Scientist: The surface this nanobody covers takes in a helix, a short strand and the loop that follows it, on a DUF4174 domain-containing protein from Algoriphagus.

The target sequence is: MVVLSSNPSLSLEDFRWKNRLLVIFGEEAIDKNLLETQLDEIQERKLIIMRFQNEELVFSTDTLDINVESFLKLKSRNPRADWVLIGLDGGVKSSGKSRDLDLLKTFKRIDSMPMRQSEMRKDRENS

The starting nanobody is: EVQLVESGGGLVQPGRSLTLSCAASGFDVVFEVMGWYRQAPGKQRELVAAIHLGKTKYADSVKGRFTISRDNAKNSIYLQMNSLRPEDTALYYCAKVKLSKAGFLLEEDADYWGQGTQVTVSS

The two are predicted to dock like this:
């Protein structure tokens, strides 16, 4: 009998030092066609974009098994935000309302982070 | 309203090829976990292939012979079945799987199913 690998549900803490997260609790604000064309740029930044609605994961740019409860607690800690951007250290780096959410501005915010700048220098050295 | 409509099934000889299609409406297939499952007579429904974004997964019995693909403009997924064998005979279903269950891909994790399309591989 072949036993498939365990895929434990990933909580918010499991992404620390692995991925940046854009977690959306409000209405869909980023054009899906834009997201599709920018998937490589999203992946290059180690970014995962997730949207939650009615206590369920309804959108993700990565294929993962998610413990939704840990993300609902994030919403409770940020009750006025329609979205939060979480850095590699697990901290909320920015947040806002749906009307302020823009993918390219999100990229610029990530690119200003010291860990991201270090990543870009390493990529240039290894090319 | 979510709908999944399969097509492309039929009777073919061993060694031949078929392409199954699944047209989806009510959601965008590009950001969803979509799968092909099959059920042979007297057997449980089993995963054949799945796709999410650019990642794919295949049952061991079909690796190298079957290819799942997606056409975002037509909001459809496809299953290219090459080198068909009699044991591939089954009712093939298109499914949308719960996004938070993408790693398990169990039959009970599917939210929506099509009605199925029959593939029969026989001399």
């Amino acid at each position: 009998m072949v036993v498939l690998s365990s895929n434990p549900s990933l909580s918010l803490e499991d992404f620390r030092w692995k991925n940046r997260l854009l977690v959306i609790f409000g209405e869909e604000a980023i054009d899906k066609n834009l997201l599709e064309t920018q998937l490589d740029e999203i992946q290059e930044r180690k970014l995962i974009i997730m949207r939650f609605q009615n206590e369920e994961l309804v959108f993700s740019t990565d294929t993962l098994d998610i413990n939704v409860e840990s993300f609902l607690k994030l919403k409770s800690r940020n009750p006025r935000a329609d979205w939060v951007l979480i850095g590699l250290d697990g901290g909320v780096k920015s947040s806002g309302k749906s009307r302020d959410l823009d993918l390219l501005k999100t990229f610029k915010r990530i690119d200003s982070m010291p860990m991201r700048q270090s990543e870009m220098r390493k990529d240039r050295e290894n090319s | 309203e979510v709908q999944l409509v399969e097509s492309g099934g039929g009777l073919v000889q061993p060694g031949r090829s078929l392409t199954l299609s699944c047209a989806a409406s009510g959601f965008d297939v590009v950001f969803e976990v979509m799968g092909w499952y099959r059920q042979a007579p007297g057997k449980q429904r089993e995963l054949v292939a799945a796709i999410h974004l650019g990642k794919t997964k295949y049952a061991d019995s079909v690796k190298g012979r079957f290819t799942i693909s997606r056409d975002n403009a037509k909001n459809s997924i496809y299953l290219q079945m090459n080198s068909l064998r009699p044991e591939d005979t089954a009712l093939y279903y298109c499914a949308k799987v719960k996004l938070s269950k993408a790693g398990f891909l169990l039959e009970e994790d599917a939210d929506y199913w099509g009605q199925g399309t029959q593939v029969t591989v026989s001399s």

How do they meet?

Colleague: All structures and binding outcomes here are computed predictions, with nothing measured. Numbering is sequential along each chain, rather than by an antibody scheme.

In the binder's CDR1, D28, V30 and F31 face the target helix around K32 and E36. In CDR2, H52, L53 and K55 meet the target loop from T61 to T63. CDR3 lays L99 along target L57 to S60 and reaches on to D65.

Scientist: What happens with F31K/L53R?

Colleague: That mutant ranks lower, so the start remains the working design. F31 rests against target K32, L35, E36 and F59, and L53 against T61 and D62. The mutant has no reliable placement, leaving its contacts unknown. Two new charges may be costly on a partly nonpolar surface.

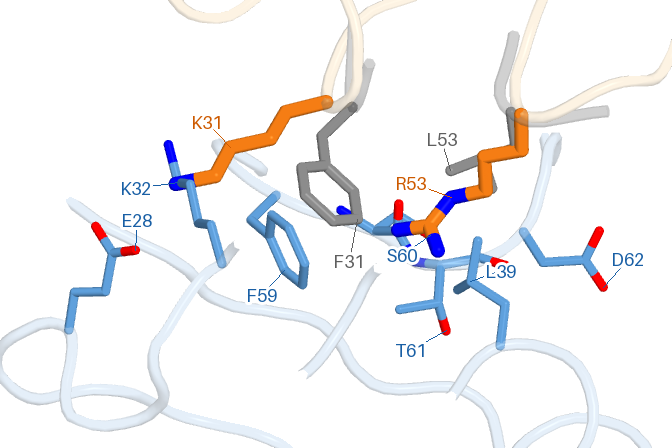
F31K/L53R is overlaid on the earlier pose near target K32, F59 and T61, with old side chains gray, new ones orange and target residues blue. The close-ups each come from a single predicted structure, whose polar contacts are dashed; the text counts only contacts that most of the models share.

Scientist: And G54R/L99I, in CDR2 and CDR3?

Colleague: The pair is predicted to boost binding and enters the working design. G54 has no consistent partner, whereas R54 forms a salt bridge with target D40 and a hydrogen bond to Q43. I99 keeps target L57, V58 and S60 but loses F59, and binder S100 gains a hydrogen bond to target E56. Arginine's reach toward an acidic group is a plausible cause, though the swaps cannot be separated.

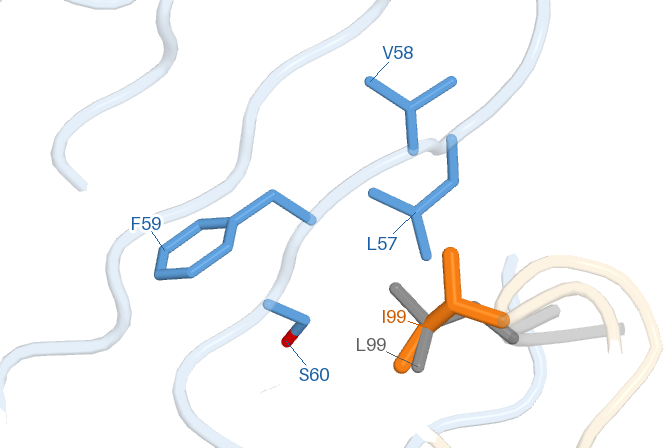
L99I is shown beside target L57, V58, F59 and S60.

Scientist: How does K57F/I99W fare?

Colleague: It ranks far lower and is dropped. In CDR2, K57 only grazes target V3 and L4, while F57 contacts L4 and T63. W99 gives up the target strand for T63, and binder S100 loses its bond to target E56. Tryptophan may be too bulky for the strand site, and new contacts near the target's N-terminus apparently do not compensate.

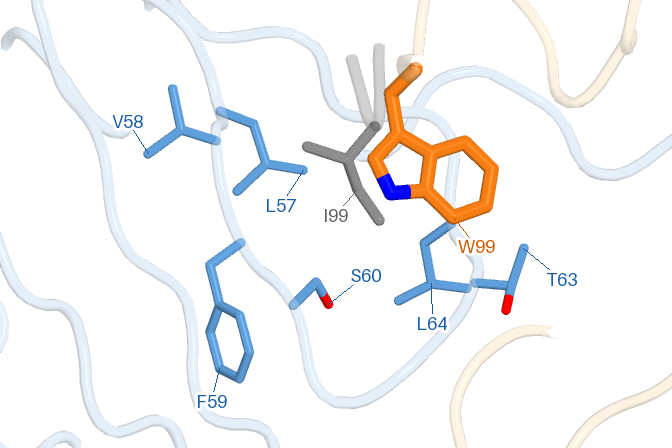
I99W appears with target L57 to S60, T63 and L64.

Scientist: What about I99H/G103R, both in CDR3?

Colleague: It ranks about the same, so the working design stands. H99 lies against target L57, V58 and F59 and hydrogen-bonds to the V58 backbone. Position 103 goes from skimming target V3 and L4 to contacting L64 and D65. The pose shifts, and binder S100 trades its bond to target E56 for a backbone pairing with I66. These contacts do not explain the lack of a gain.

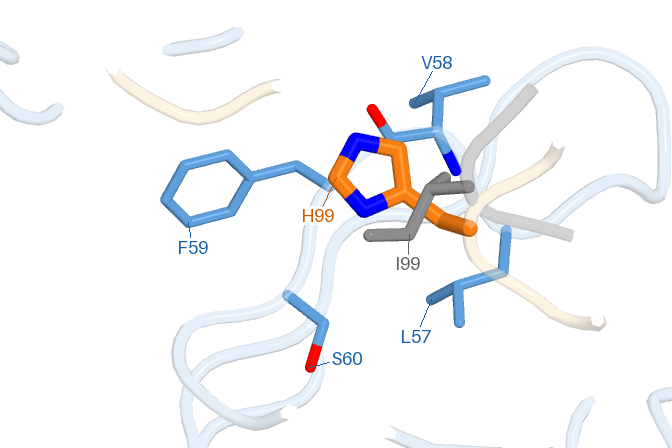
I99H is drawn against target L57, V58, F59 and S60.

Scientist: Where does F31N/G103K land?

Colleague: The calculation disfavors it, and neither swap is kept. N31 retains target K32 and F59 but loses L35 and E36. K103 gains a salt bridge with target D65, while the binder shifts and H52 loses its hydrogen bond to target T63. Losing nonpolar surface against the helix may outweigh the new charge pair.

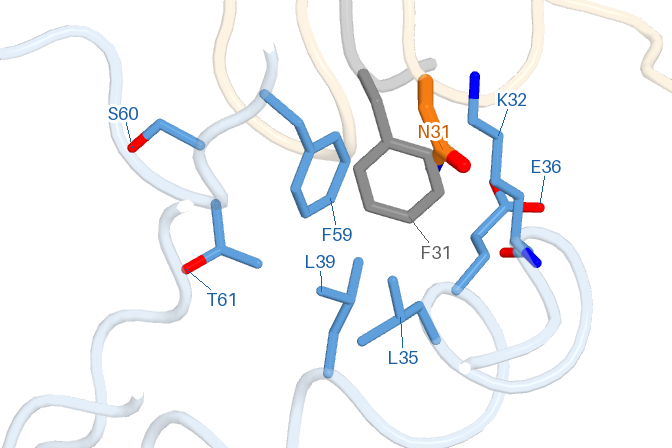
F31N is shown among target K32, L35, E36 and F59.

Scientist: And F31K/L53Y?

Colleague: This is expected to be a much weaker binder and is set aside. It replaces the phenylalanine on the target helix and the leucine beside target T61 and D62, and no trustworthy pose emerges. Both mutants with K31 rank lower, which suggests lysine sits badly near target L35 and F59, but both also change position 53.

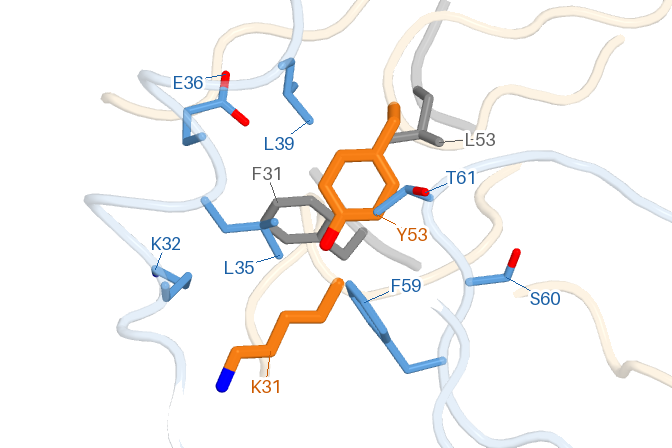
F31K/L53Y appears near target K32, L35, L39, F59 and T61.

Scientist: What does V30Y/F31L/I99H do?

Colleague: It ranks far higher and becomes the working design. V30 touches only target E36, while Y30 spans K32 and E36 and hydrogen-bonds to E36. The smaller L31 merely brushes target K32, L35 and F59. H99 adds contact with F59 and bonds to the target backbone at V58 and S60, which isoleucine's side chain cannot do.

As the pose shifts, binder D28 gains a salt bridge with target K32, L53 reaches target F59, and R54 bonds to the target E36 backbone. Binder H52, N72 and S100 lose hydrogen bonds to target T63, E36 and E56, respectively. Since I99H/G103R makes little difference, the CDR1 swaps may matter here, alone or together with histidine.

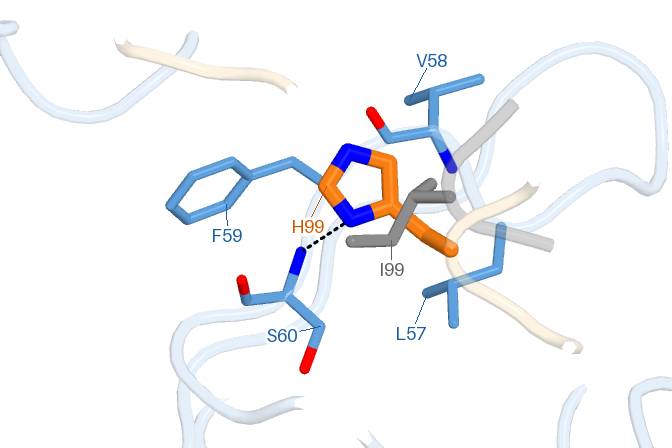
I99H is shown along target L57 to S60.

Scientist: How about D28Q/K101S, in CDR1 and CDR3?

Colleague: It is predicted to diminish binding sharply, so it is left behind. D28's salt bridge with target K32 disappears, and Q28 only skims N33 and E36. K101 has faint contact with target L64 and D65, and S101 has none that persists. In the shifted pose, binder E32 pairs with target K32, but Y30 loses its K32 contact and its bond to E36. I infer that D28 helps position CDR1 on the helix.

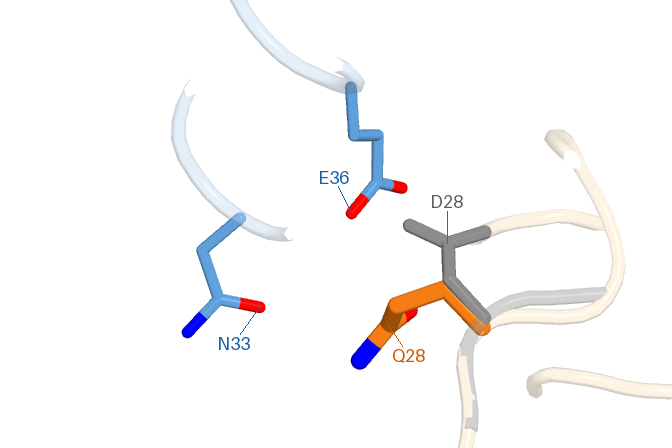
D28Q appears near target N33 and E36, with the old binder overlaid on the new pose.

Scientist: And H52Q/F104W?

Colleague: That ranks lower and is not adopted. Q52 preserves histidine's bond to the target S60 backbone but loses its packing against T61 and T63. In CDR3, W104 keeps target N7 and D65 and adds hydrogen bonds to P8 and D65. Binder R54, however, loses a salt bridge with target E36. The CDR2 losses may cost more than tryptophan supplies.

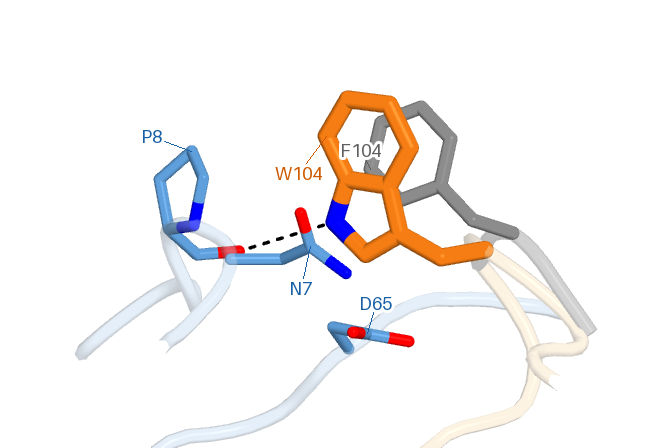
F104W is drawn with target N7, P8 and D65.

Scientist: What comes of L53P/S100D/G103T?

Colleague: The calculation strongly disfavors it, and the working design is unchanged. L53 nestles against target L39, F59 and T61, S100 pairs with the target I66 backbone, and G103's backbone bonds to target D65. The mutant cannot be placed with confidence. Proline might distort CDR2, or aspartate might be repelled by this acidic surface.

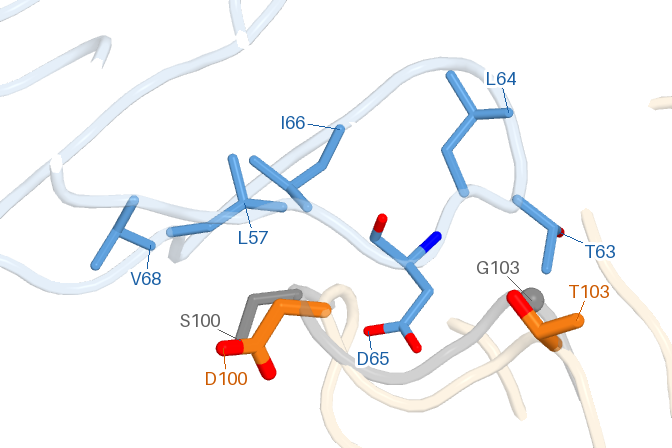
S100D/G103T is shown near target L57, D65 and I66.

Scientist: And L31I/H99G/F104W?

Colleague: It ranks far lower and is discarded. L31 has only light contacts, F104 lies on target N7 and D65, and H99 both covers the target strand and bonds to it. The new pose is too uncertain to interpret. Glycine removes that histidine side chain and loosens the loop, making it a likely but unproven cause.

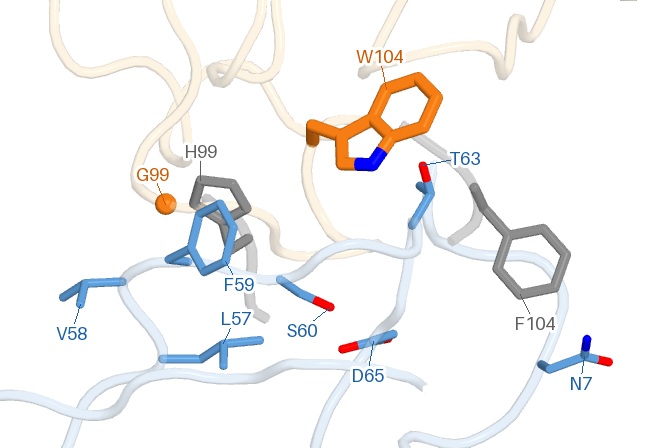
H99G/F104W appears with target N7, L57 to S60 and D65.

Scientist: How does Y30H/R54N compare?

Colleague: It is expected to be a weaker binder, so Y30 and R54 stay. H30 reproduces tyrosine's contacts with target K32 and E36. N54 still touches target L39 but loses arginine's salt bridges with E36 and D40 and its bond to the E36 backbone. That points to the lost charge and reach at 54.

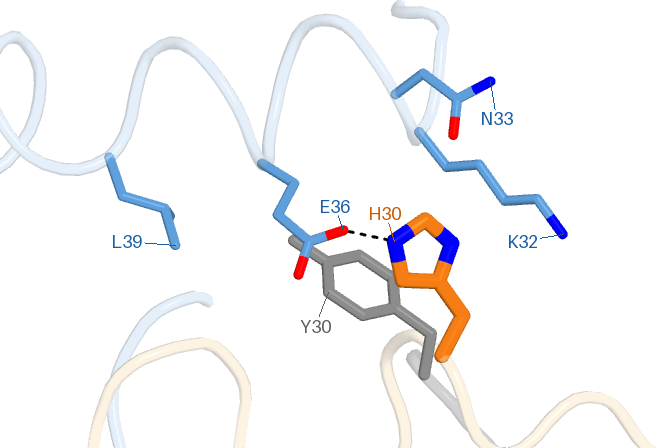
Y30H is shown beside target K32, N33, E36 and L39.

Scientist: What about G103R/F104S?

Colleague: The calculation favors it, and both swaps join the working design. R103 keeps the backbone bond to target D65 and adds packing against L64. S104 exchanges phenylalanine's contacts with target N7 and D65 for backbone and side-chain hydrogen bonds to D65. Binder H99 loses its bond to target S60. A small hydroxyl group plausibly suits the carboxylate better than an aromatic ring, though arginine may contribute too.

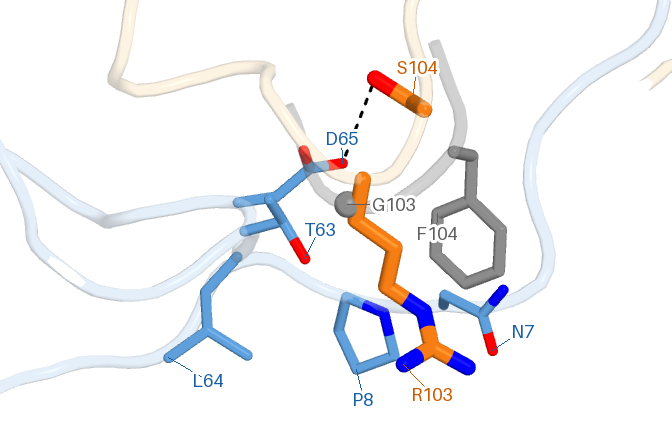
G103R/F104S is drawn near target N7, L64 and D65.

Scientist: And L31E/R103T?

Colleague: This pair is predicted to diminish binding and is not carried forward. E31 presses more closely than leucine on target K32 and F59, and T103 adds target T63 and another bond to D65. Yet binder Y30 and R54 lose their polar links to target E36. A negative charge near that glutamate may disturb the arrangement.

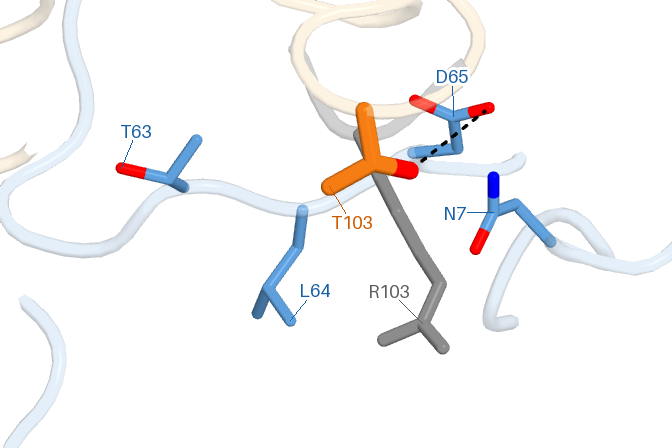
R103T appears with target N7, T63, L64 and D65.

Scientist: What happens with R54L/H99L/S100R?

Colleague: It ranks far lower, and the working design holds. L54 keeps target L39 but loses E36 and D40. L99 covers the target strand without bonding to V58, while R100 makes the same contacts as serine. Binder Y30 and A102 also lose hydrogen bonds to target E36 and L64, respectively. Packing alone seems a poor substitute for those polar interactions.

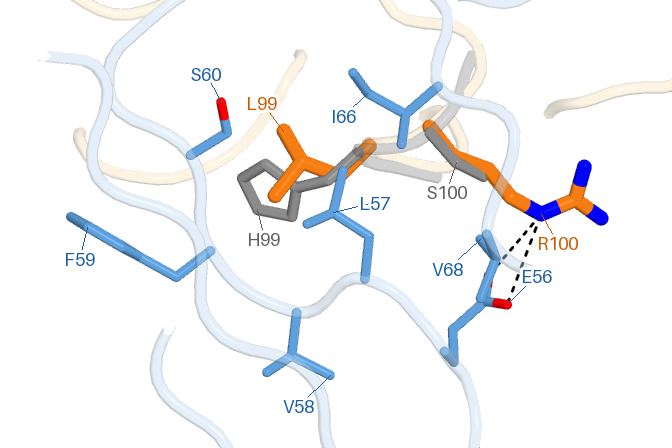
H99L/S100R is shown beside target L57 to S60 and I66.

Scientist: Which design ranks highest overall?

Colleague: The one carrying V30Y/F31L/G54R/L99H/G103R/F104S relative to the start. It is expected to be a much stronger binder, and its interface is modelled with confidence.

Its sequence is: EVQLVESGGGLVQPGRSLTLSCAASGFDVYLEVMGWYRQAPGKQRELVAAIHLRKTKYADSVKGRFTISRDNAKNSIYLQMNSLRPEDTALYYCAKVKHSKARSLLEEDADYWGQGTQVTVSS

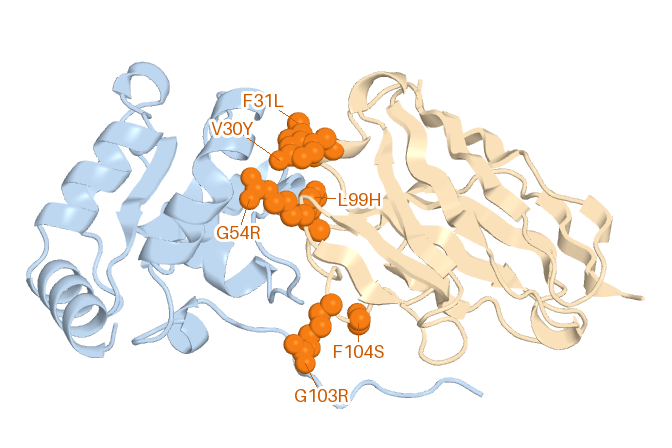
The whole final complex shows the target in pale blue, the binder in pale orange and side chains that differ from the start as orange spheres.

Scientist: So what does this target want from a binder?

Colleague: The swaps come in groups, so preferences at single positions are inferences. Along the helix, the predictions favor complementary charges: binder D28 against target K32, and a long, positive R54 against target E36 and D40. They also favor a hydrogen-bonding aromatic at binder 30 and leucines at 31 and 53, near target F59.

On the strand, they favor binder H99, which both packs and bonds to the backbone, with H52 bonding to target S60. Along the loop, binder K55 pairs with target D62, and the backbones of S100 and A102 pair with target I66 and L64. Binder R103 and a small, polar S104 are favored together around target L64 and D65.

The predictions argue against charged or polar residues at binder 31, replacing L53, shedding the charges at 28 or 54, and glycine or tryptophan at 99. Extra contacts at the CDR3 tip do not appear to repay losses on the target helix.